Q: An arginine juts from a helix of the bacterial S23 ribosomal protein, our target. How does the starting minibinder meet it?

Target: MSDIHDFKDLRIWQKGIVIAEKCYFLTRTFPKDELYGMVQQIRRSSASIPANIAEGYGRRYTKEYLRFLNISVGSLNELETYLILSERVGLCSRKETETIISFIPYSLFPIPYSLFPIPETTN

Starting binder: SKEEKDKEDKKLLKEIEKLVDALVKRVEKTEKKPDAKEYDRILDTADVYFRLAQLSKPESDPTKPKVLKKYEELKETLRKKKKKAEKALQ

Backbone model:
Amino acid sequence: MSDIHDFKDLRIWQKGIVIAEKCYFLTRTFPKDELYGMVQQIRRSSASIPANIAEGYGRRYTKEYLRFLNISVGSLNELETYLILSERVGLCSRKETETIISFIPYSLFPIPYSLFPIPETTN
Amino acid sequence: SKEEKDKEDKKLLKEIEKLVDALVKRVEKTEKKPDAKEYDRILDTADVYFRLAQLSKPESDPTKPKVLKKYEELKETLRKKKKKAEKALQ
Repeated sequence: MSDIHDFKDLRIWQKGIVIAEKCYFLTRTFPKDELYGMVQQIRRSSASIPANIAEGYGRRYTKEYLRFLNISVGSLNELETYLILSERVGLCSRKETETIISFIPYSLFPIPYSLFPIPETTN
Repeated sequence: SKEEKDKEDKKLLKEIEKLVDALVKRVEKTEKKPDAKEYDRILDTADVYFRLAQLSKPESDPTKPKVLKKYEELKETLRKKKKKAEKALQ
């Protein structure tokens, strides 16, 4: 039997796609000298969120599924940092960043420790 | 060993059941002050836990279909409560 039915049905994936789409439109307004700076960083980190959720969904083991969800969480934190910085340096407005941040599926925070393999930092 | 892996798998399934039961309690708590955003967050979490239950071993453990059924019922309940809470704000 296949455990790969459709990652597109996951609510957190759908929200990740919306975040990535909003980030793409936001960064179209950035100055061209940011193309290989903040534009690249925001687009990469935002796209990584749904990409890693989809990757985790396709794994056949709970540890691997959770590992990729954690990678997506890291990408969320990275993206939020870039959005806050972009607002503070005047690349976009606070309203624009707050709108995008409102779609972040923070319901993944925190994932209960009882589900994680033993991480390197917990010994 | 295979015996150690089986024991660990059963323990993990029990943990997943506890997580689903905790979500049921969160829904009950939210019913005291309905909040569509909180129901939405619980739904997101329920999807994640449902996938964990689908992946869990062993397949023959009677806990597994029980956990999956709890998720199915929870998801349906949450959709109705979220929609009701959203209409109450309009």

A: All structures and binding effects here are computed predictions, not laboratory measurements. That arginine, target R11, joins target K15 in salt bridges with D40 and D44 on the binder's second helix. Farther along, this helix lies against target Y57, T62 and Y65.

Q: What comes of E15K, F50I and L55I? Binder L55 rests on target R60, T62 and Y65, while the other two make little contact.

A: A predicted gain, so this variant becomes the incumbent, the base for further substitutions. I55 keeps target T62 and Y65, I50 reaches target I4, and binder K15 meets target L115. Added packing may help, though no substitution is isolated.

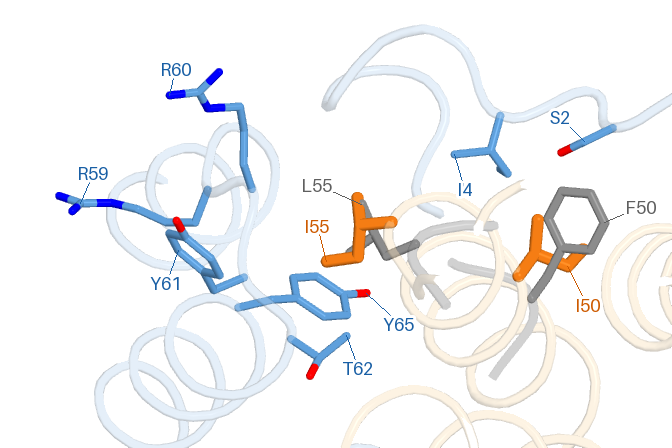
L55I and F50I, with old side chains gray, new ones orange, and target residues including I4, T62 and Y65 blue. Here and below, any dashes link polar atoms that lie close in one sampled model; the text goes by what most predictions agree on, which may be fewer bonds.

Q: And S1M, R51E and K75L? Binder S1 is free, R51 hydrogen-bonds to target Y57's backbone and leans on Y57 and Y65, and third-helix K75 pairs with target D3.

A: The variant ranks far worse. The binder shifts, E51 moves to target L10 and R11, and D40 and position 75 lose their salt bridges. The new acid may compete for target R11.

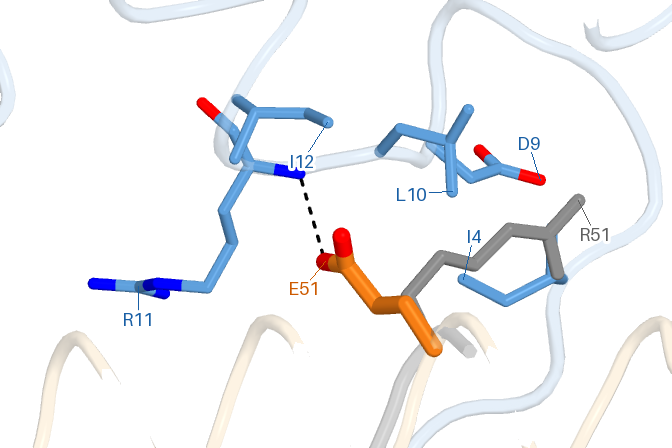
R51E near target L10 and R11, with the old binder laid onto the new pose.

Q: What about R51F, I55L and P65K? Binder R51 and I55 share target Y65, while P65 has no lasting partner.

A: A large predicted loss, with no reliable placement of the binder. Phenylalanine cannot donate arginine's hydrogen bond, which may contribute.

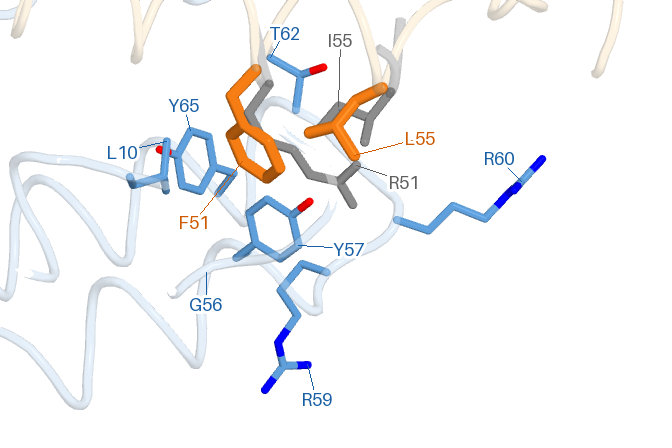
R51F and I55L beside target Y57, T62 and Y65.

Q: How do R41Q, D47G and R51D fare? Binder R41 grazes target S107, D47 bonds to target R11's backbone, and R51 holds target Y57.

A: The modelled interface deteriorates sharply. In a shifted pose, D51 pairs with target R11, G47 scarcely reaches it, and Q41 meets target Y106. Binder D40 loses its bridges, again suggesting competition between acids.

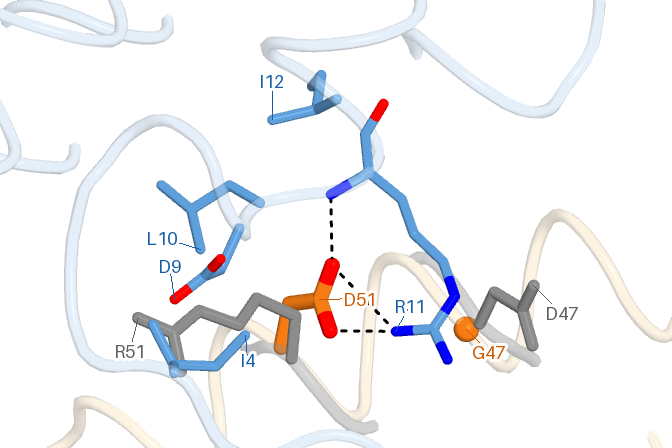
R51D and D47G near target L10 and R11, with the old binder superimposed on the new pose.

Q: Take R41Y, L43N and L52Y. Binder R41 skims target S107, L43 touches target R11, and L52 nestles among target T62, Y65, L66 and L115.

A: That is far inferior by the score. The binder moves, with Y52 bonding to target R59's backbone, Y41 against target Y106 and S107, and N43 almost disengaged. Tyrosine may be too bulky for the leucine's niche.

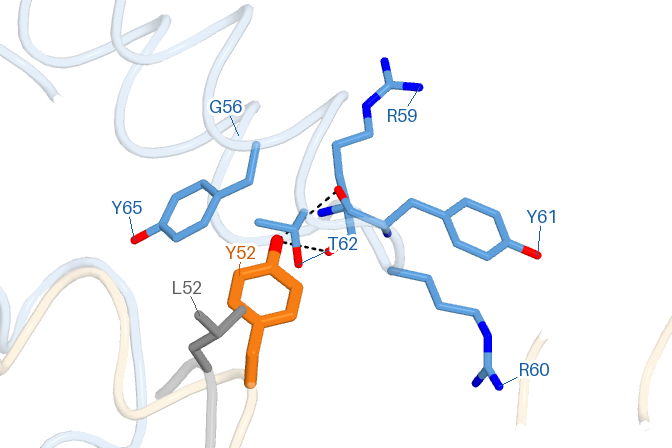
L52Y near target R59, Y61, T62 and Y65, with the old binder overlaid on the new pose.

Q: And L12I, D44K and I50F? First-helix L12 touches target T62 and L115, D44 bridges target R11 and K15, and I50 contacts target I4.

A: This ranks far worse, and no dependable pose emerges. A lysine facing two positive target residues is probably repelled.

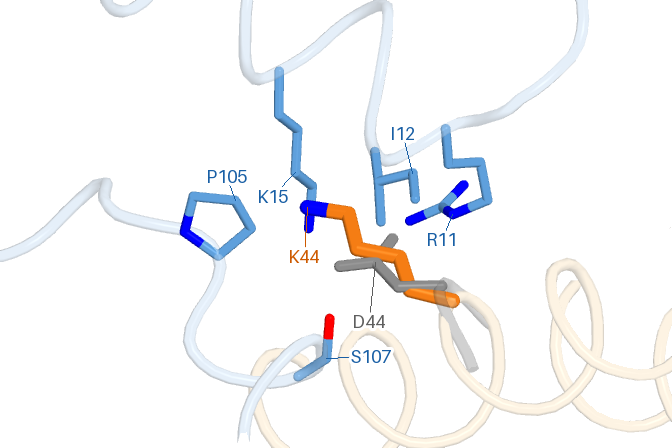
D44K near target R11 and K15, with the variant laid onto the earlier pose.

Q: What of D44F, E72D and K82Q? Binder D44 holds that positive pair, E72 bonds to target S2 and D3, and K82 sits near target R11's like charge.

A: A predicted loss. F44 lies against target R11, I12, K15 and P105, while D72 and Q82 make little or no contact. Aromatic packing seems a poor replacement for salt bridges.

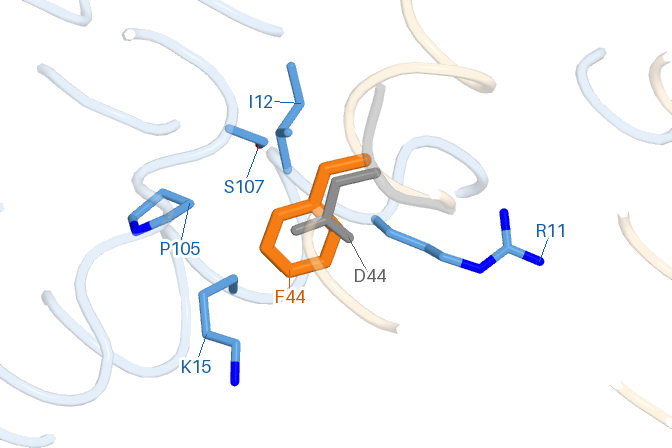
D44F among target R11, I12, K15 and P105.

Q: Suppose D40F, L52A and E72R, where the binder meets target R11 and K15, the Y65 patch, and S2 and D3, respectively?

A: The modelled interface deteriorates. The pose changes, and although R72 pairs with target D3, F40 forms no salt bridges and A52 loses target L66 and L115. Lost charge pairing and thinner packing could both matter.

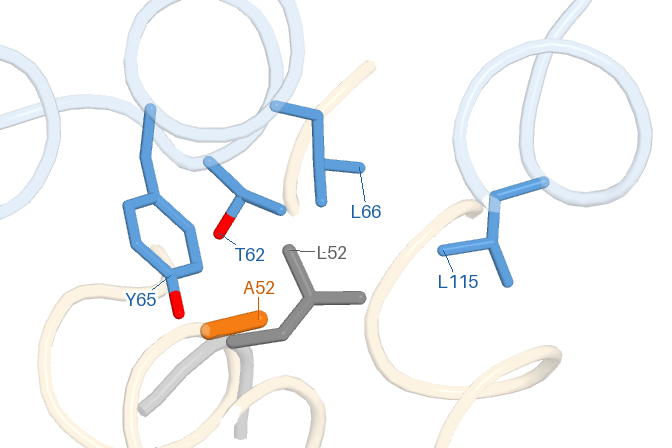
L52A beside target T62, Y65, L66 and L115.

Q: How about L12S, R41Q and I50Y? Binder L12 leans on target T62 and L115, R41 brushes target S107, and I50 covers target I4.

A: It ranks worse. Q41 settles against target S107, but S12 and Y50 only graze target T62 and I4, respectively. Reduced nonpolar contact is a plausible cause.

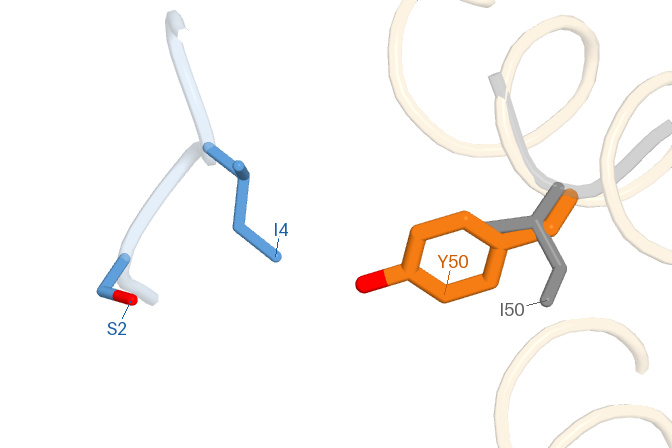
I50Y next to target S2 and I4.

Q: And D40E, R41S and D47Y? Binder D40 bridges target R11 and K15, R41 skims target S107, and D47 bonds to target R11's backbone.

A: The predicted loss is large. Y47 touches target I4 and R11 without that hydrogen bond, E40 bridges only target R11, and S41 stays marginal. Short aspartates may fit this spot more precisely.

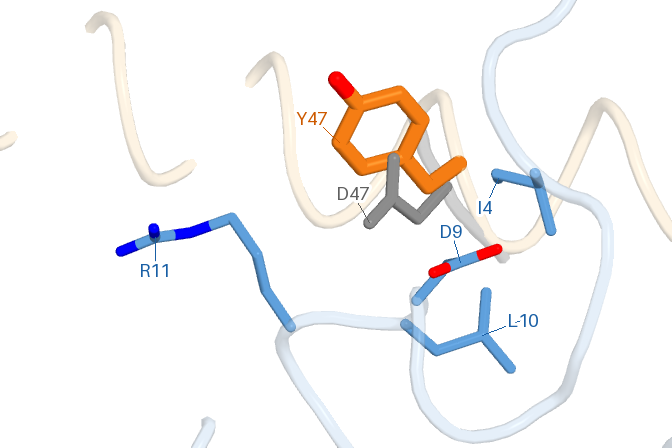
D47Y beside target I4, L10 and R11.

Q: What follows from R51I, L52M and E72F, at the binder's contacts with target Y57, the Y65 patch, and S2 and D3?

A: A variant far inferior by the score. All three still lie against those regions, but the hydrogen bonds to the backbones of target Y57 and R11 disappear. Greasy contact apparently cannot make up for them.

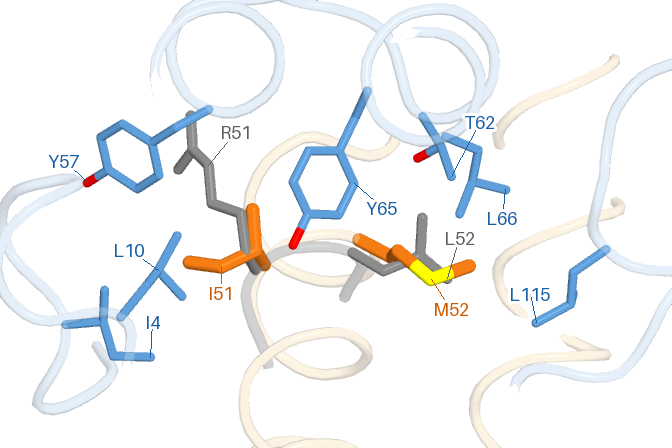
L52M and R51I among target Y57, T62, Y65 and L66.

Q: Consider D40Q, R51N and I55E. Binder D40 pairs with target R11 and K15, R51 holds target Y57, and I55 covers target T62 and Y65.

A: The modelled interface deteriorates badly, leaving the binder's position uncertain. Neutralizing an acid, shortening the arginine and charging a nonpolar contact could each be responsible.

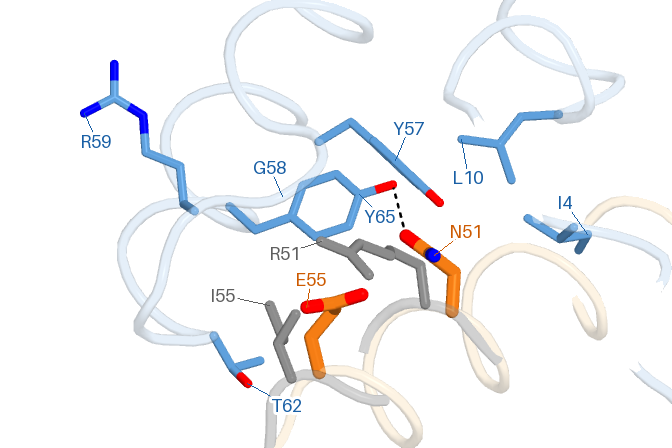
I55E and R51N near target Y57, T62 and Y65.

Q: What about K33N, R41Q and K64N? Both binder lysines sit in loops without stable target partners, and R41 grazes target S107.

A: This ranks better and becomes the incumbent. Q41 rests on target Y106, binder D47 adds target L10, and both asparagines stay free. Removing positive charge may suit this basic site, but R41Q also appears in losing variants, and the contacts do not settle the cause.

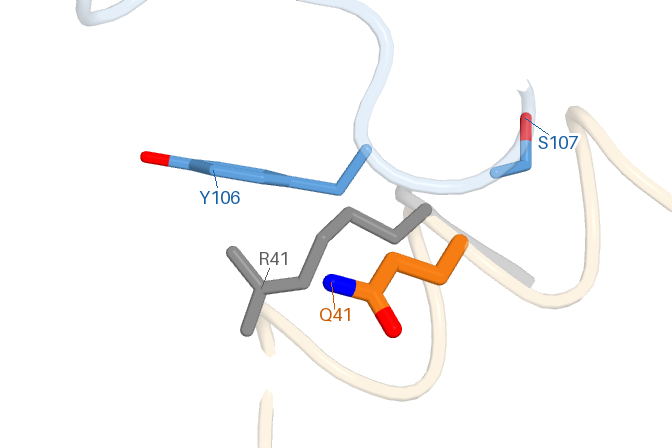
R41Q beside target Y106 and S107.

Q: And D44E, Y49R and R79Q? Binder D44 bridges target R11 and K15, Y49 lacks a regular partner, and third-helix R79 pairs with target D3.

A: A large predicted loss, without a trustworthy pose. Glutamate keeps the charge but may be too long; the added arginine or the removed partner for target D3 could matter just as much.

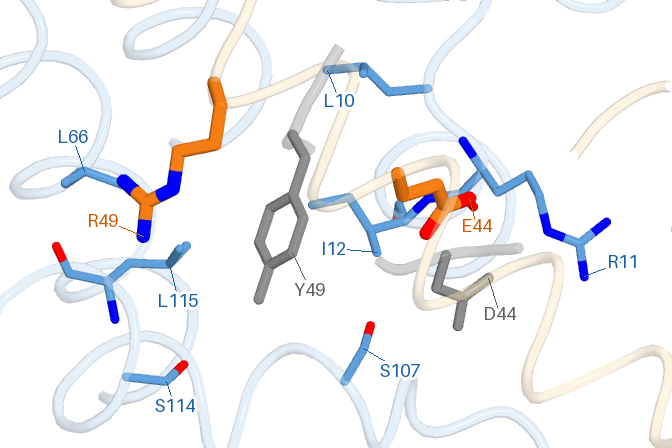
D44E and Y49R near target R11, I12 and L115, with the variant placed on the earlier pose.

Q: How do L12Q, R51L and R79E compare? The old binder residues contact target T62, Y57 and Y65, and D3, respectively.

A: The variant is inferior by the score. Q12 keeps target T62, L51 meets target L10, Y57 and Y65 without the backbone bond, and E79 trades target D3 for S2. Those missing polar links may explain it.

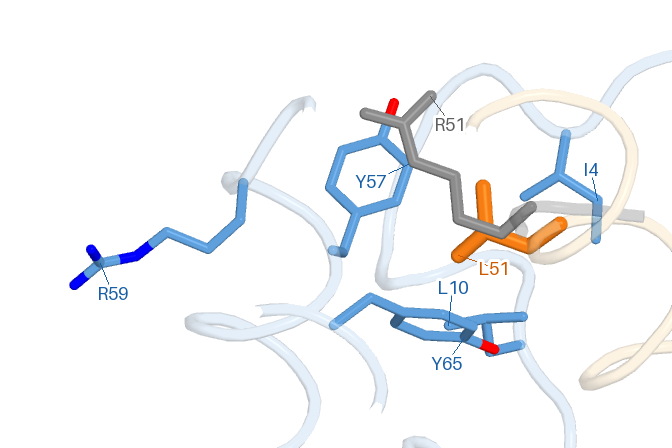
R51L among target L10, Y57 and Y65.

Q: And I16V, T63G and K83E, at binder positions with no consistent target contact?

A: The ranking is essentially unchanged, so the incumbent stays. V16 merely brushes target F116, and E83 target S2, probably too lightly to matter.

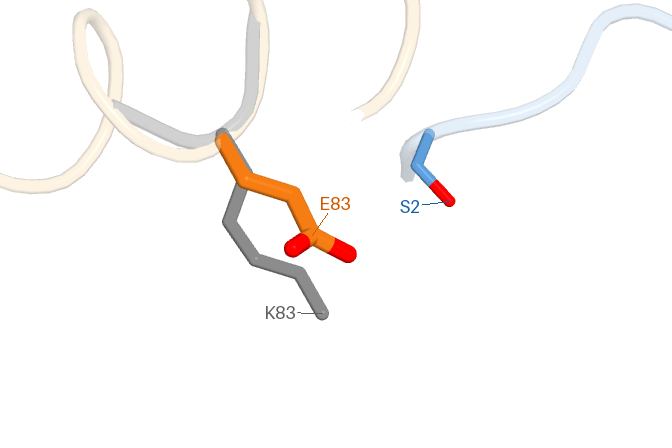
K83E near target S2.

Q: Which design is best overall?

A: The one carrying E15K, K33N, R41Q, F50I, L55I and K64N, which ranks far better than the start and has a confidently predicted interface.

Final binder: SKEEKDKEDKKLLKKIEKLVDALVKRVEKTEKNPDAKEYDQILDTADVYIRLAQISKPESDPTNPKVLKKYEELKETLRKKKKKAEKALQ

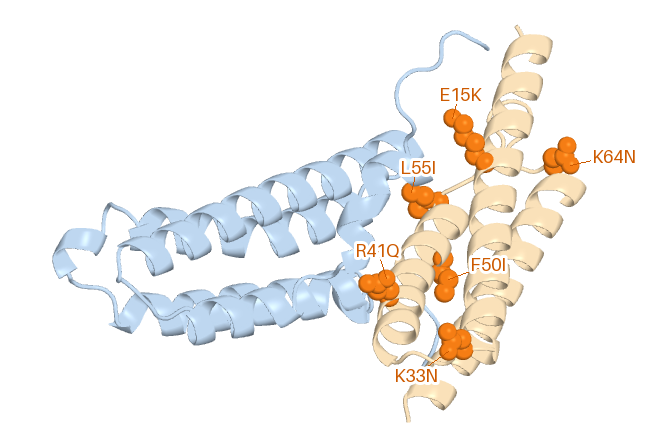
The final complex, with the target pale blue, the binder pale orange, and side chains that differ from the start as orange spheres.

Q: What does this target want from a binder?

A: Substitutions come in groups here, so each preference is an inference. The predictions favor a second helix with aspartates at 40 and 44 facing target R11 and K15, and another at 47 bonding to R11's backbone. They favor arginine at 51, which both lies against target Y57 and Y65 and donates a backbone hydrogen bond; every variant replacing it ranks lower.

Aliphatic side chains complete the modelled face: binder V48, L52 and I55 around target Y65, I50 on target I4, and L12 on target T62. At the edges, binder Q41 meets target Y106 and R79 pairs with target D3. The predictions argue against acids at 51, positive charge at 44, aromatics in place of the aspartates, and much larger or smaller side chains at 52.